# Mutating a helical minibinder against a GAF domain-containing protein

A serine on one helix of the target, a GAF domain-containing protein, lay where both helices of a 68-residue minibinder met its surface. All structures and binding outcomes described here were computed, and none was measured.

Target sequence: MKEQLYNQLVSQAQSLVSGEHDLIANMANISALLFNQLEDVNWAGFYLYKEEQLVLGPFQGQPACIRIPMGKGVCGTSAETRTVQRIADVHQFKGHIACDAASNSEIVIPLVLNNELVGVLDIDSPIHDRFSEEDEVGLVKIANILMESQQ

Starting binder: QRMTREERRVQFTARVLRVAIANLQRKLRSGMSPEEYRETVRNLRRFQREYREVLRELRRVRRRRRRR

That serine, S15, initially touched binder A20 on helix 1 and F47 on helix 2. Along helix 1, binder F12 rested on target L33, N36 and Q37, V16 on target Q12 and L16, and K27 on target G19. Each candidate was made from the working design, the best binder up to that point.

## 1. L17Y/N43L

With L17Y/N43L, the complex was predicted to form more readily. On helix 1, L17 had only grazed target S15, whereas the larger tyrosine lay against it. Position 43 on helix 2 brushed target S18 before and after. Binder R5 and R9 also gained contacts around target Q37 and E39, including a salt bridge from R9 to E39. Tyrosine seemed the likelier contributor, and both mutations were carried forward.

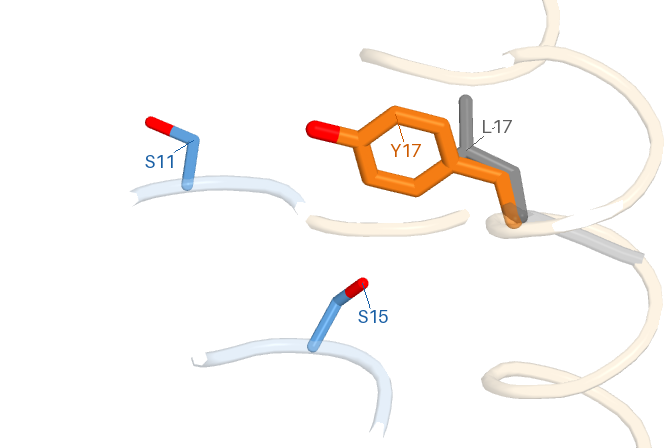
L17Y beside target S11 and S15, with the old side chain gray, the new one orange and target residues blue. Here and below, any dashes link polar atoms that lie close in one sampled model; the text goes by what most predictions agree on, which may be fewer bonds.

## 2. F12N/V16R

The F12N/V16R variant was expected to bind far less tightly than the working design. These helix 1 residues had covered a patch containing target L16 and L33, and the candidate could not be placed reliably. Polar and charged replacements probably suited those leucines poorly.

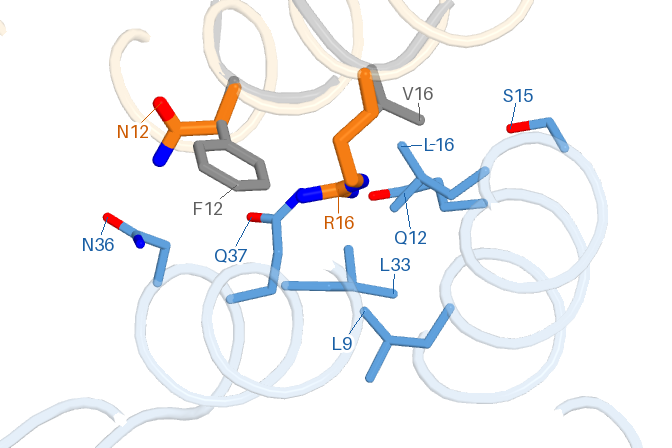
F12N/V16R laid onto the earlier design's pose, near target Q12, L16, L33, N36 and Q37.

## 3. M32L/F47H

Adding M32L/F47H made predicted binding much weaker. Binder loop position 32 had no lasting contact either way. On helix 2, histidine hydrogen-bonded to target S15 but gave up phenylalanine's packing on S18, and helix 1 lost contacts with target Q12, Q37 and E39. The new bond apparently did not offset these losses.

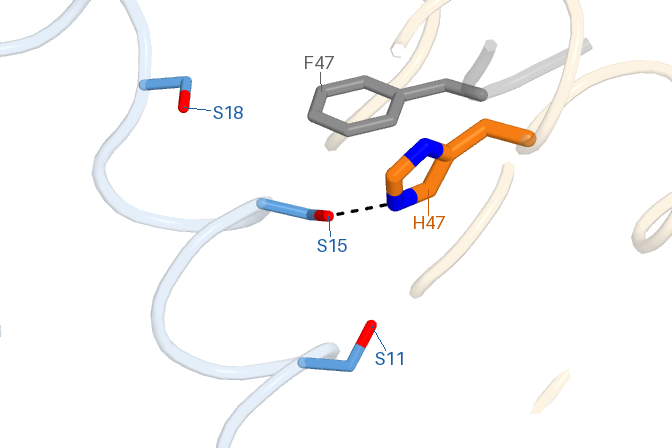
F47H with target S11, S15 and S18.

## 4. R9N/F12N/T13N/L24H

The computed outcome of R9N/F12N/T13N/L24H was a large loss of engagement. On helix 1, R9 had paired with target E39, F12 had covered L33, and T13 had hydrogen-bonded to Q12 and Q37, while binder L24 was peripheral. No dependable pose emerged, plausibly because shortening the arginine and removing the ring stripped neighbouring supports at once.

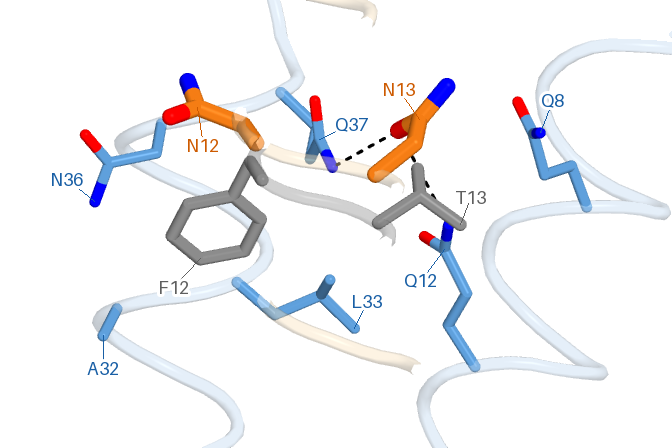
F12N/T13N with target Q12, L33, N36 and Q37.

## 5. R5G/R9E/T13G/K27R

Introducing R5G/R9E/T13G/K27R lowered modelled affinity. Binder R5 and R9, early in helix 1, lost their salt bridges to target E39, and E9 put a like charge beside it. G13 lacked threonine's hydrogen bonds, while R27 still touched target G19. Charge repulsion and helix-loosening glycines may have outweighed the new contacts of binder Y17 with target S11 and Q12.

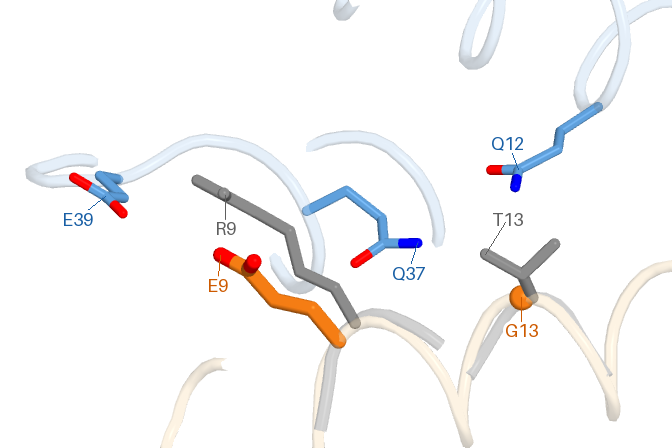
R9E/T13G with target Q12, Q37 and E39.

## 6. V16L/L24Y

V16L/L24Y seemed to leave predicted affinity far lower. On helix 1, V16 had sat against target Q12 and L16, and L24 had skimmed the target loop at S18 and G19. Both replacements added bulk, but without a trustworthy pose the contacts could not explain the loss.

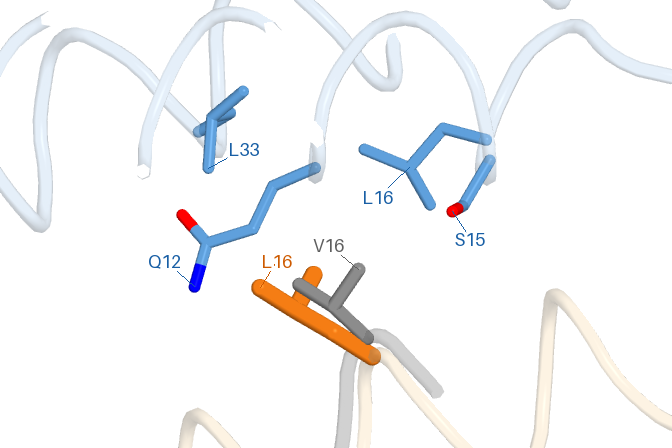
V16L with target Q12, S15, L16 and L33.

## 7. V16A/Q25R/R46A/Y51R

After V16A/Q25R/R46A/Y51R, the complex was expected to form much less readily, and its geometry was uncertain. Only V16 had made steady contact, and alanine offered less nonpolar surface to target L16. Binder Q25 on helix 1, or R46 and Y51 on helix 2, could also have mattered through the fold.

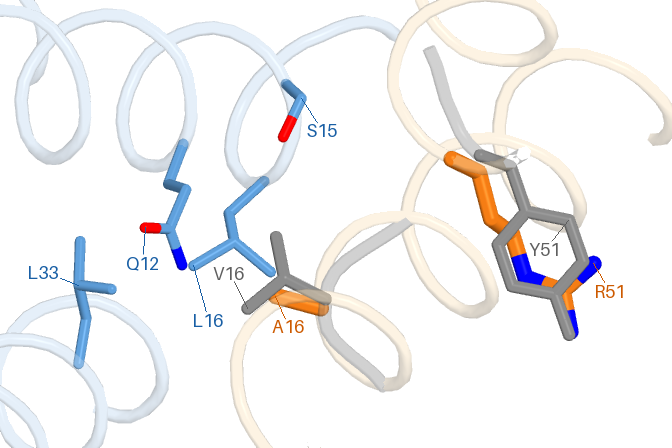
V16A/Y51R with target Q12, S15, L16 and L33.

## 8. V16A/K27L

The V16A/K27L variant was predicted to bind far less tightly than the working design. The old residues had touched target Q12, L16 and G19, and no reliable arrangement was found without them. This loss shared V16A with the previous one, suggesting that alanine was too small there, though neither candidate isolated it.

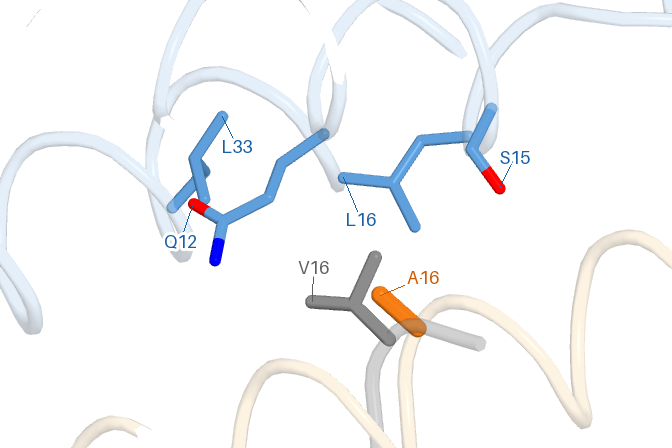
V16A with target Q12, S15, L16 and L33.

## 9. K27L/F47D

Adding K27L/F47D made modelled binding tighter. Leucine rested on target G19 as lysine had. Aspartate replaced the ring's packing on target S15 and S18 with a hydrogen bond to S15, and a short carboxylate plausibly suited that hydroxyl. Binder Y17 gained packing on target Q12, while R9 lost a backbone hydrogen bond to target Q37. Both mutations entered the working design, which made V16A the stronger suspect in candidate 8.

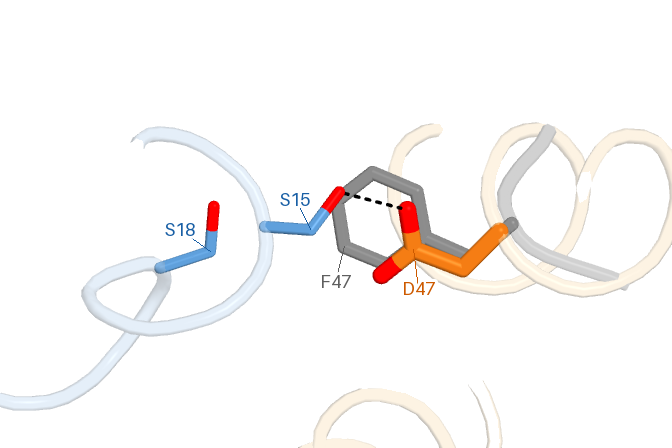
F47D with target S15 and S18.

## 10. F12S/T13L/Y17D/L27Q

For F12S/T13L/Y17D/L27Q, the predicted outcome was a large loss of engagement. Serine lost target L33 and scarcely reached N36 and Q37, while aspartate traded tyrosine's packing for a hydrogen bond to target Q12. Binder L13 leaned on target Q8 and Q37, and Q27 bonded to the backbone of target S18. These new helix 1 contacts apparently could not replace the aromatic rings.

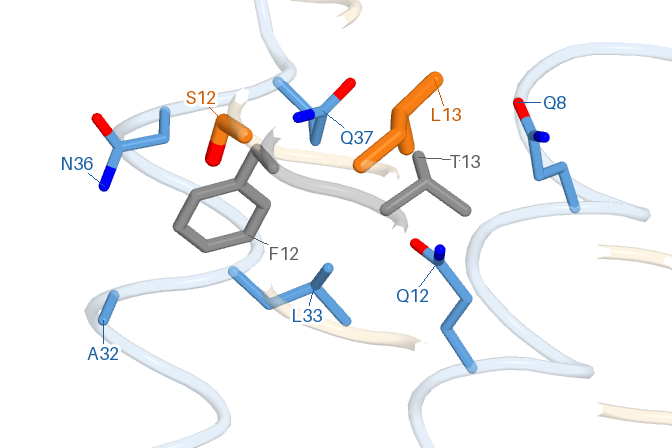
F12S/T13L with target Q8, Q12, L33, N36 and Q37.

## 11. Y17L/D47F

Introducing Y17L/D47F sharply lowered computed affinity. Both mutations restored starting residues. Leucine lost tyrosine's contacts with target Q12 and S15, phenylalanine touched S15 without a hydrogen bond, and binder T13 lost its bond to target Q37. This supported keeping Y17 and D47, without separating their contributions.

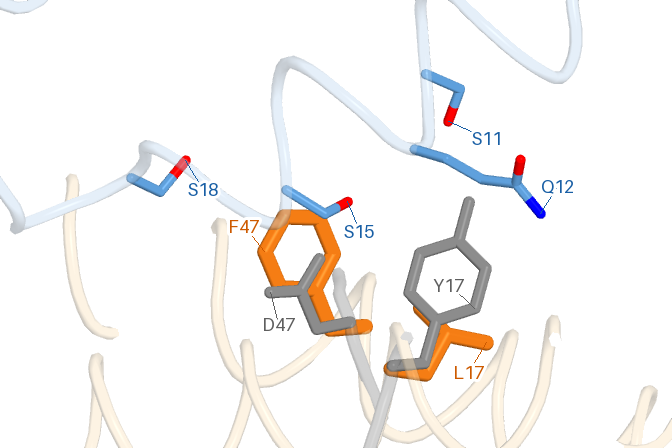
Y17L/D47F with target S11, Q12, S15 and S18.

## 12. T13L/D47Y

T13L/D47Y appeared to leave modelled affinity much lower. T13 on helix 1 had hydrogen-bonded to target Q37, and D47 on helix 2 to target S15. The candidate had no convincing placement, perhaps because bulky side chains fitted poorly where compact polar ones had been.

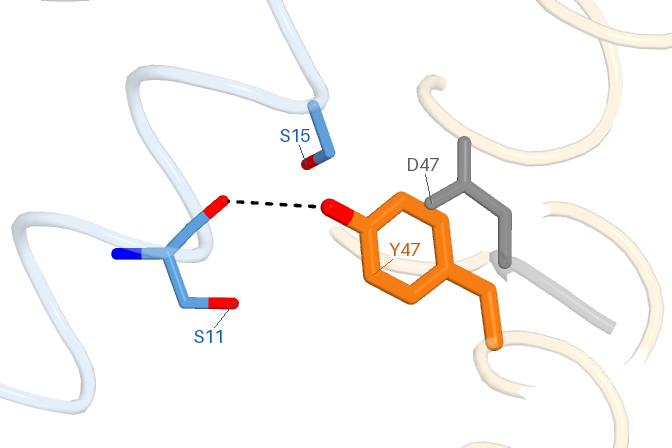
D47Y with target S11 and S15.

## 13. Q1N

With Q1N, the complex was predicted to form about as readily. Neither amide made lasting target contact from the binder's N-terminal loop, so the shorter side chain presumably mattered little. The working design kept Q1.

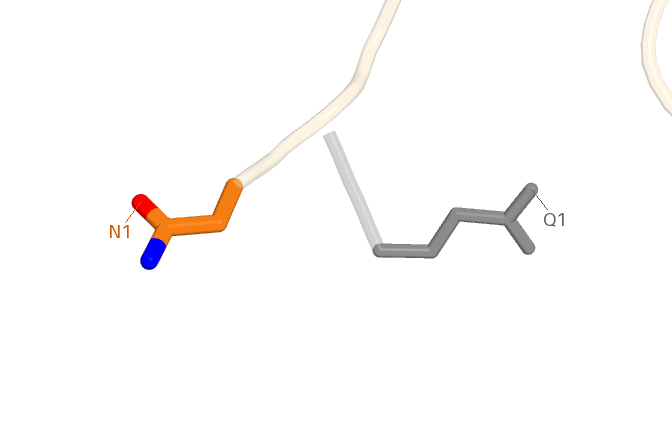
Q1N, with the old binder laid onto the new pose and no target residue close enough to draw.

## 14. R9K/V16F/L43T/R46I

The R9K/V16F/L43T/R46I variant was expected to bind much less tightly than the working design. Lysine preserved the salt bridge to target E39, and F16 additionally reached target L33. On helix 2, T43 met target S15, while I46 lost arginine's light contacts. However, binder Y17 and A20 lost their packing on target S15, and Y17 also on Q12. The large ring may have propped helix 1 away from the surface.

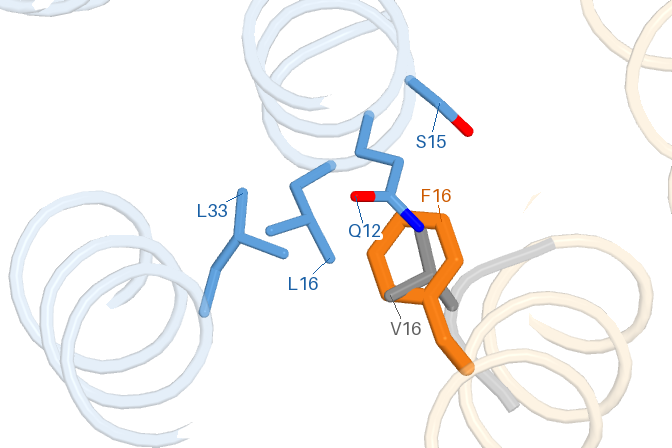
V16F with target Q12, S15, L16 and L33.

## 15. N23K

Adding N23K made predicted binding tighter. Asparagine at this helix 1 position had made no steady contact, whereas lysine hydrogen-bonded to the backbone of target S15, L16 and S18. The target helix ends there, and its exposed carbonyls probably suited a long side chain with a positive tip. The gain belonged to this single mutation, which was kept.

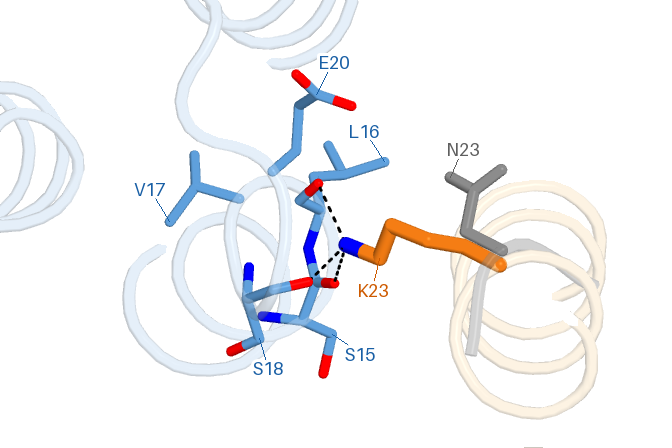
N23K with target S15, L16, V17, S18 and E20.

## 16. V16L/L27E

The modelled outcome of V16L/L27E was a loss of engagement. Leucine kept valine's contacts with target Q12 and L16, but glutamate only skimmed target S18 and G19 where L27 had packed against the loop. Binder F12 gained target A32, while Y17 lost target S15. The lost packing may explain the decline, though either mutation could have been responsible.

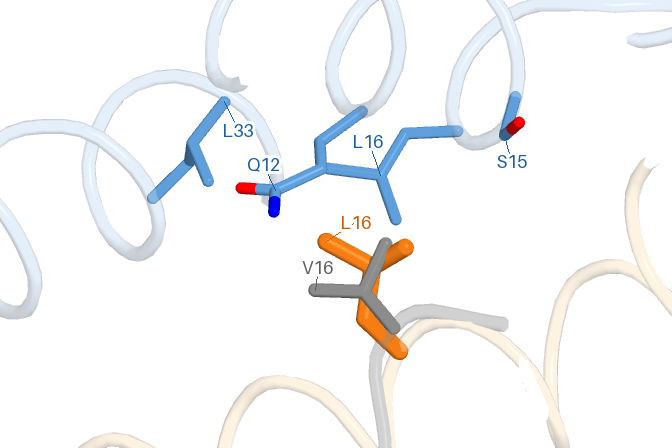
V16L with target Q12, S15, L16 and L33.

## 17. V16L/A20I/L27E/R64A

Introducing V16L/A20I/L27E/R64A raised predicted affinity. Binder L16 and E27 behaved much as in candidate 16, so the difference pointed to A20I or R64A. Position 64 on helix 2 had no steady contact, making isoleucine the likelier cause: from helix 1 it covered target L16 as well as the S15 that alanine had touched. Binder Y17 and R46 gained hydrogen bonds to target Q12 and S11, respectively, although Y17 left target S15 and K23 lost its bond to target L16. All four mutations were carried forward.

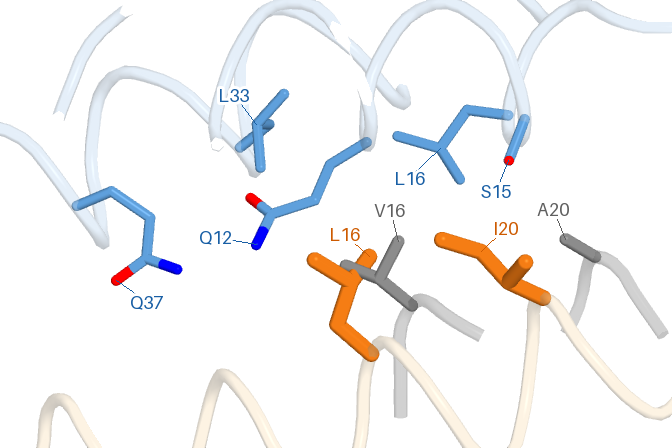
V16L/A20I with target Q12, S15, L16, L33 and Q37.

## 18. F12N/D47Q

F12N/D47Q seemed to leave computed affinity far lower. Asparagine lost the ring's contacts with target L33, N36 and Q37, and the longer glutamine hydrogen-bonded to target S11 instead of S15. Binder L16 and I20 also changed partners, suggesting that helix 1 had shifted across the site.

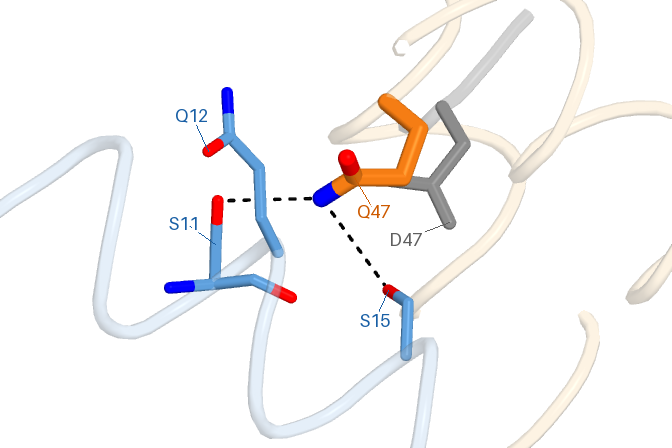
D47Q with target S11, Q12 and S15.

## The final design and what the target favored

Candidate 17 was the best overall, with a confidently modelled interface and far better predicted binding than the start. It carried V16L/L17Y/A20I/N23K/K27E/N43L/F47D/R64A.

Final binder: QRMTREERRVQFTARLYRVIIAKLQRELRSGMSPEEYRETVRLLRRDQREYREVLRELRRVRRARRRR

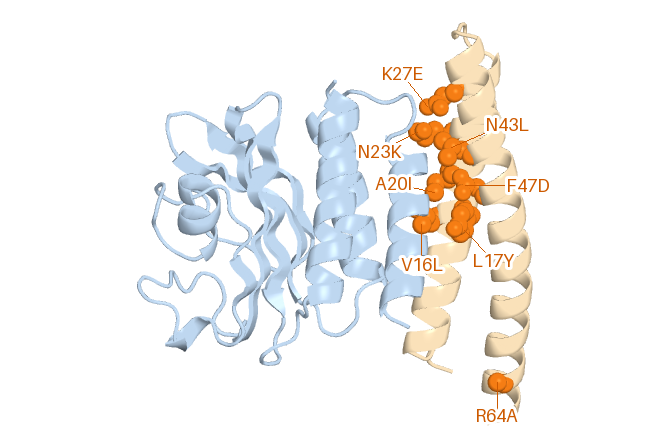
The final complex, with the target pale blue, the binder pale orange and side chains that differ from the start as orange spheres.

The predictions favored a nonpolar stripe on binder helix 1: phenylalanine at 12 over target L33, and medium aliphatic residues at 16 and 20 over target L16. Around it they favored T13 bonding to target Q37, Y17 lying on target Q12, and K23 reaching the backbone at the end of the target helix. On helix 2, the preferred design placed D47 at target S15 and R46 along target S11, Q14 and S15. Only the gain from K23 was isolated, so the other preferences remained inferences.

Candidates fared worse in the predictions when they carried a small polar residue at binder position 12, alanine, arginine or phenylalanine at 16, or a replacement for T13 or Y17. The same held for an acidic residue facing target E39, and for a ring or glutamine introduced at 47. Overall, the predictions favored keeping the target's leucines covered and adding polar contacts around that patch without sacrificing its packing.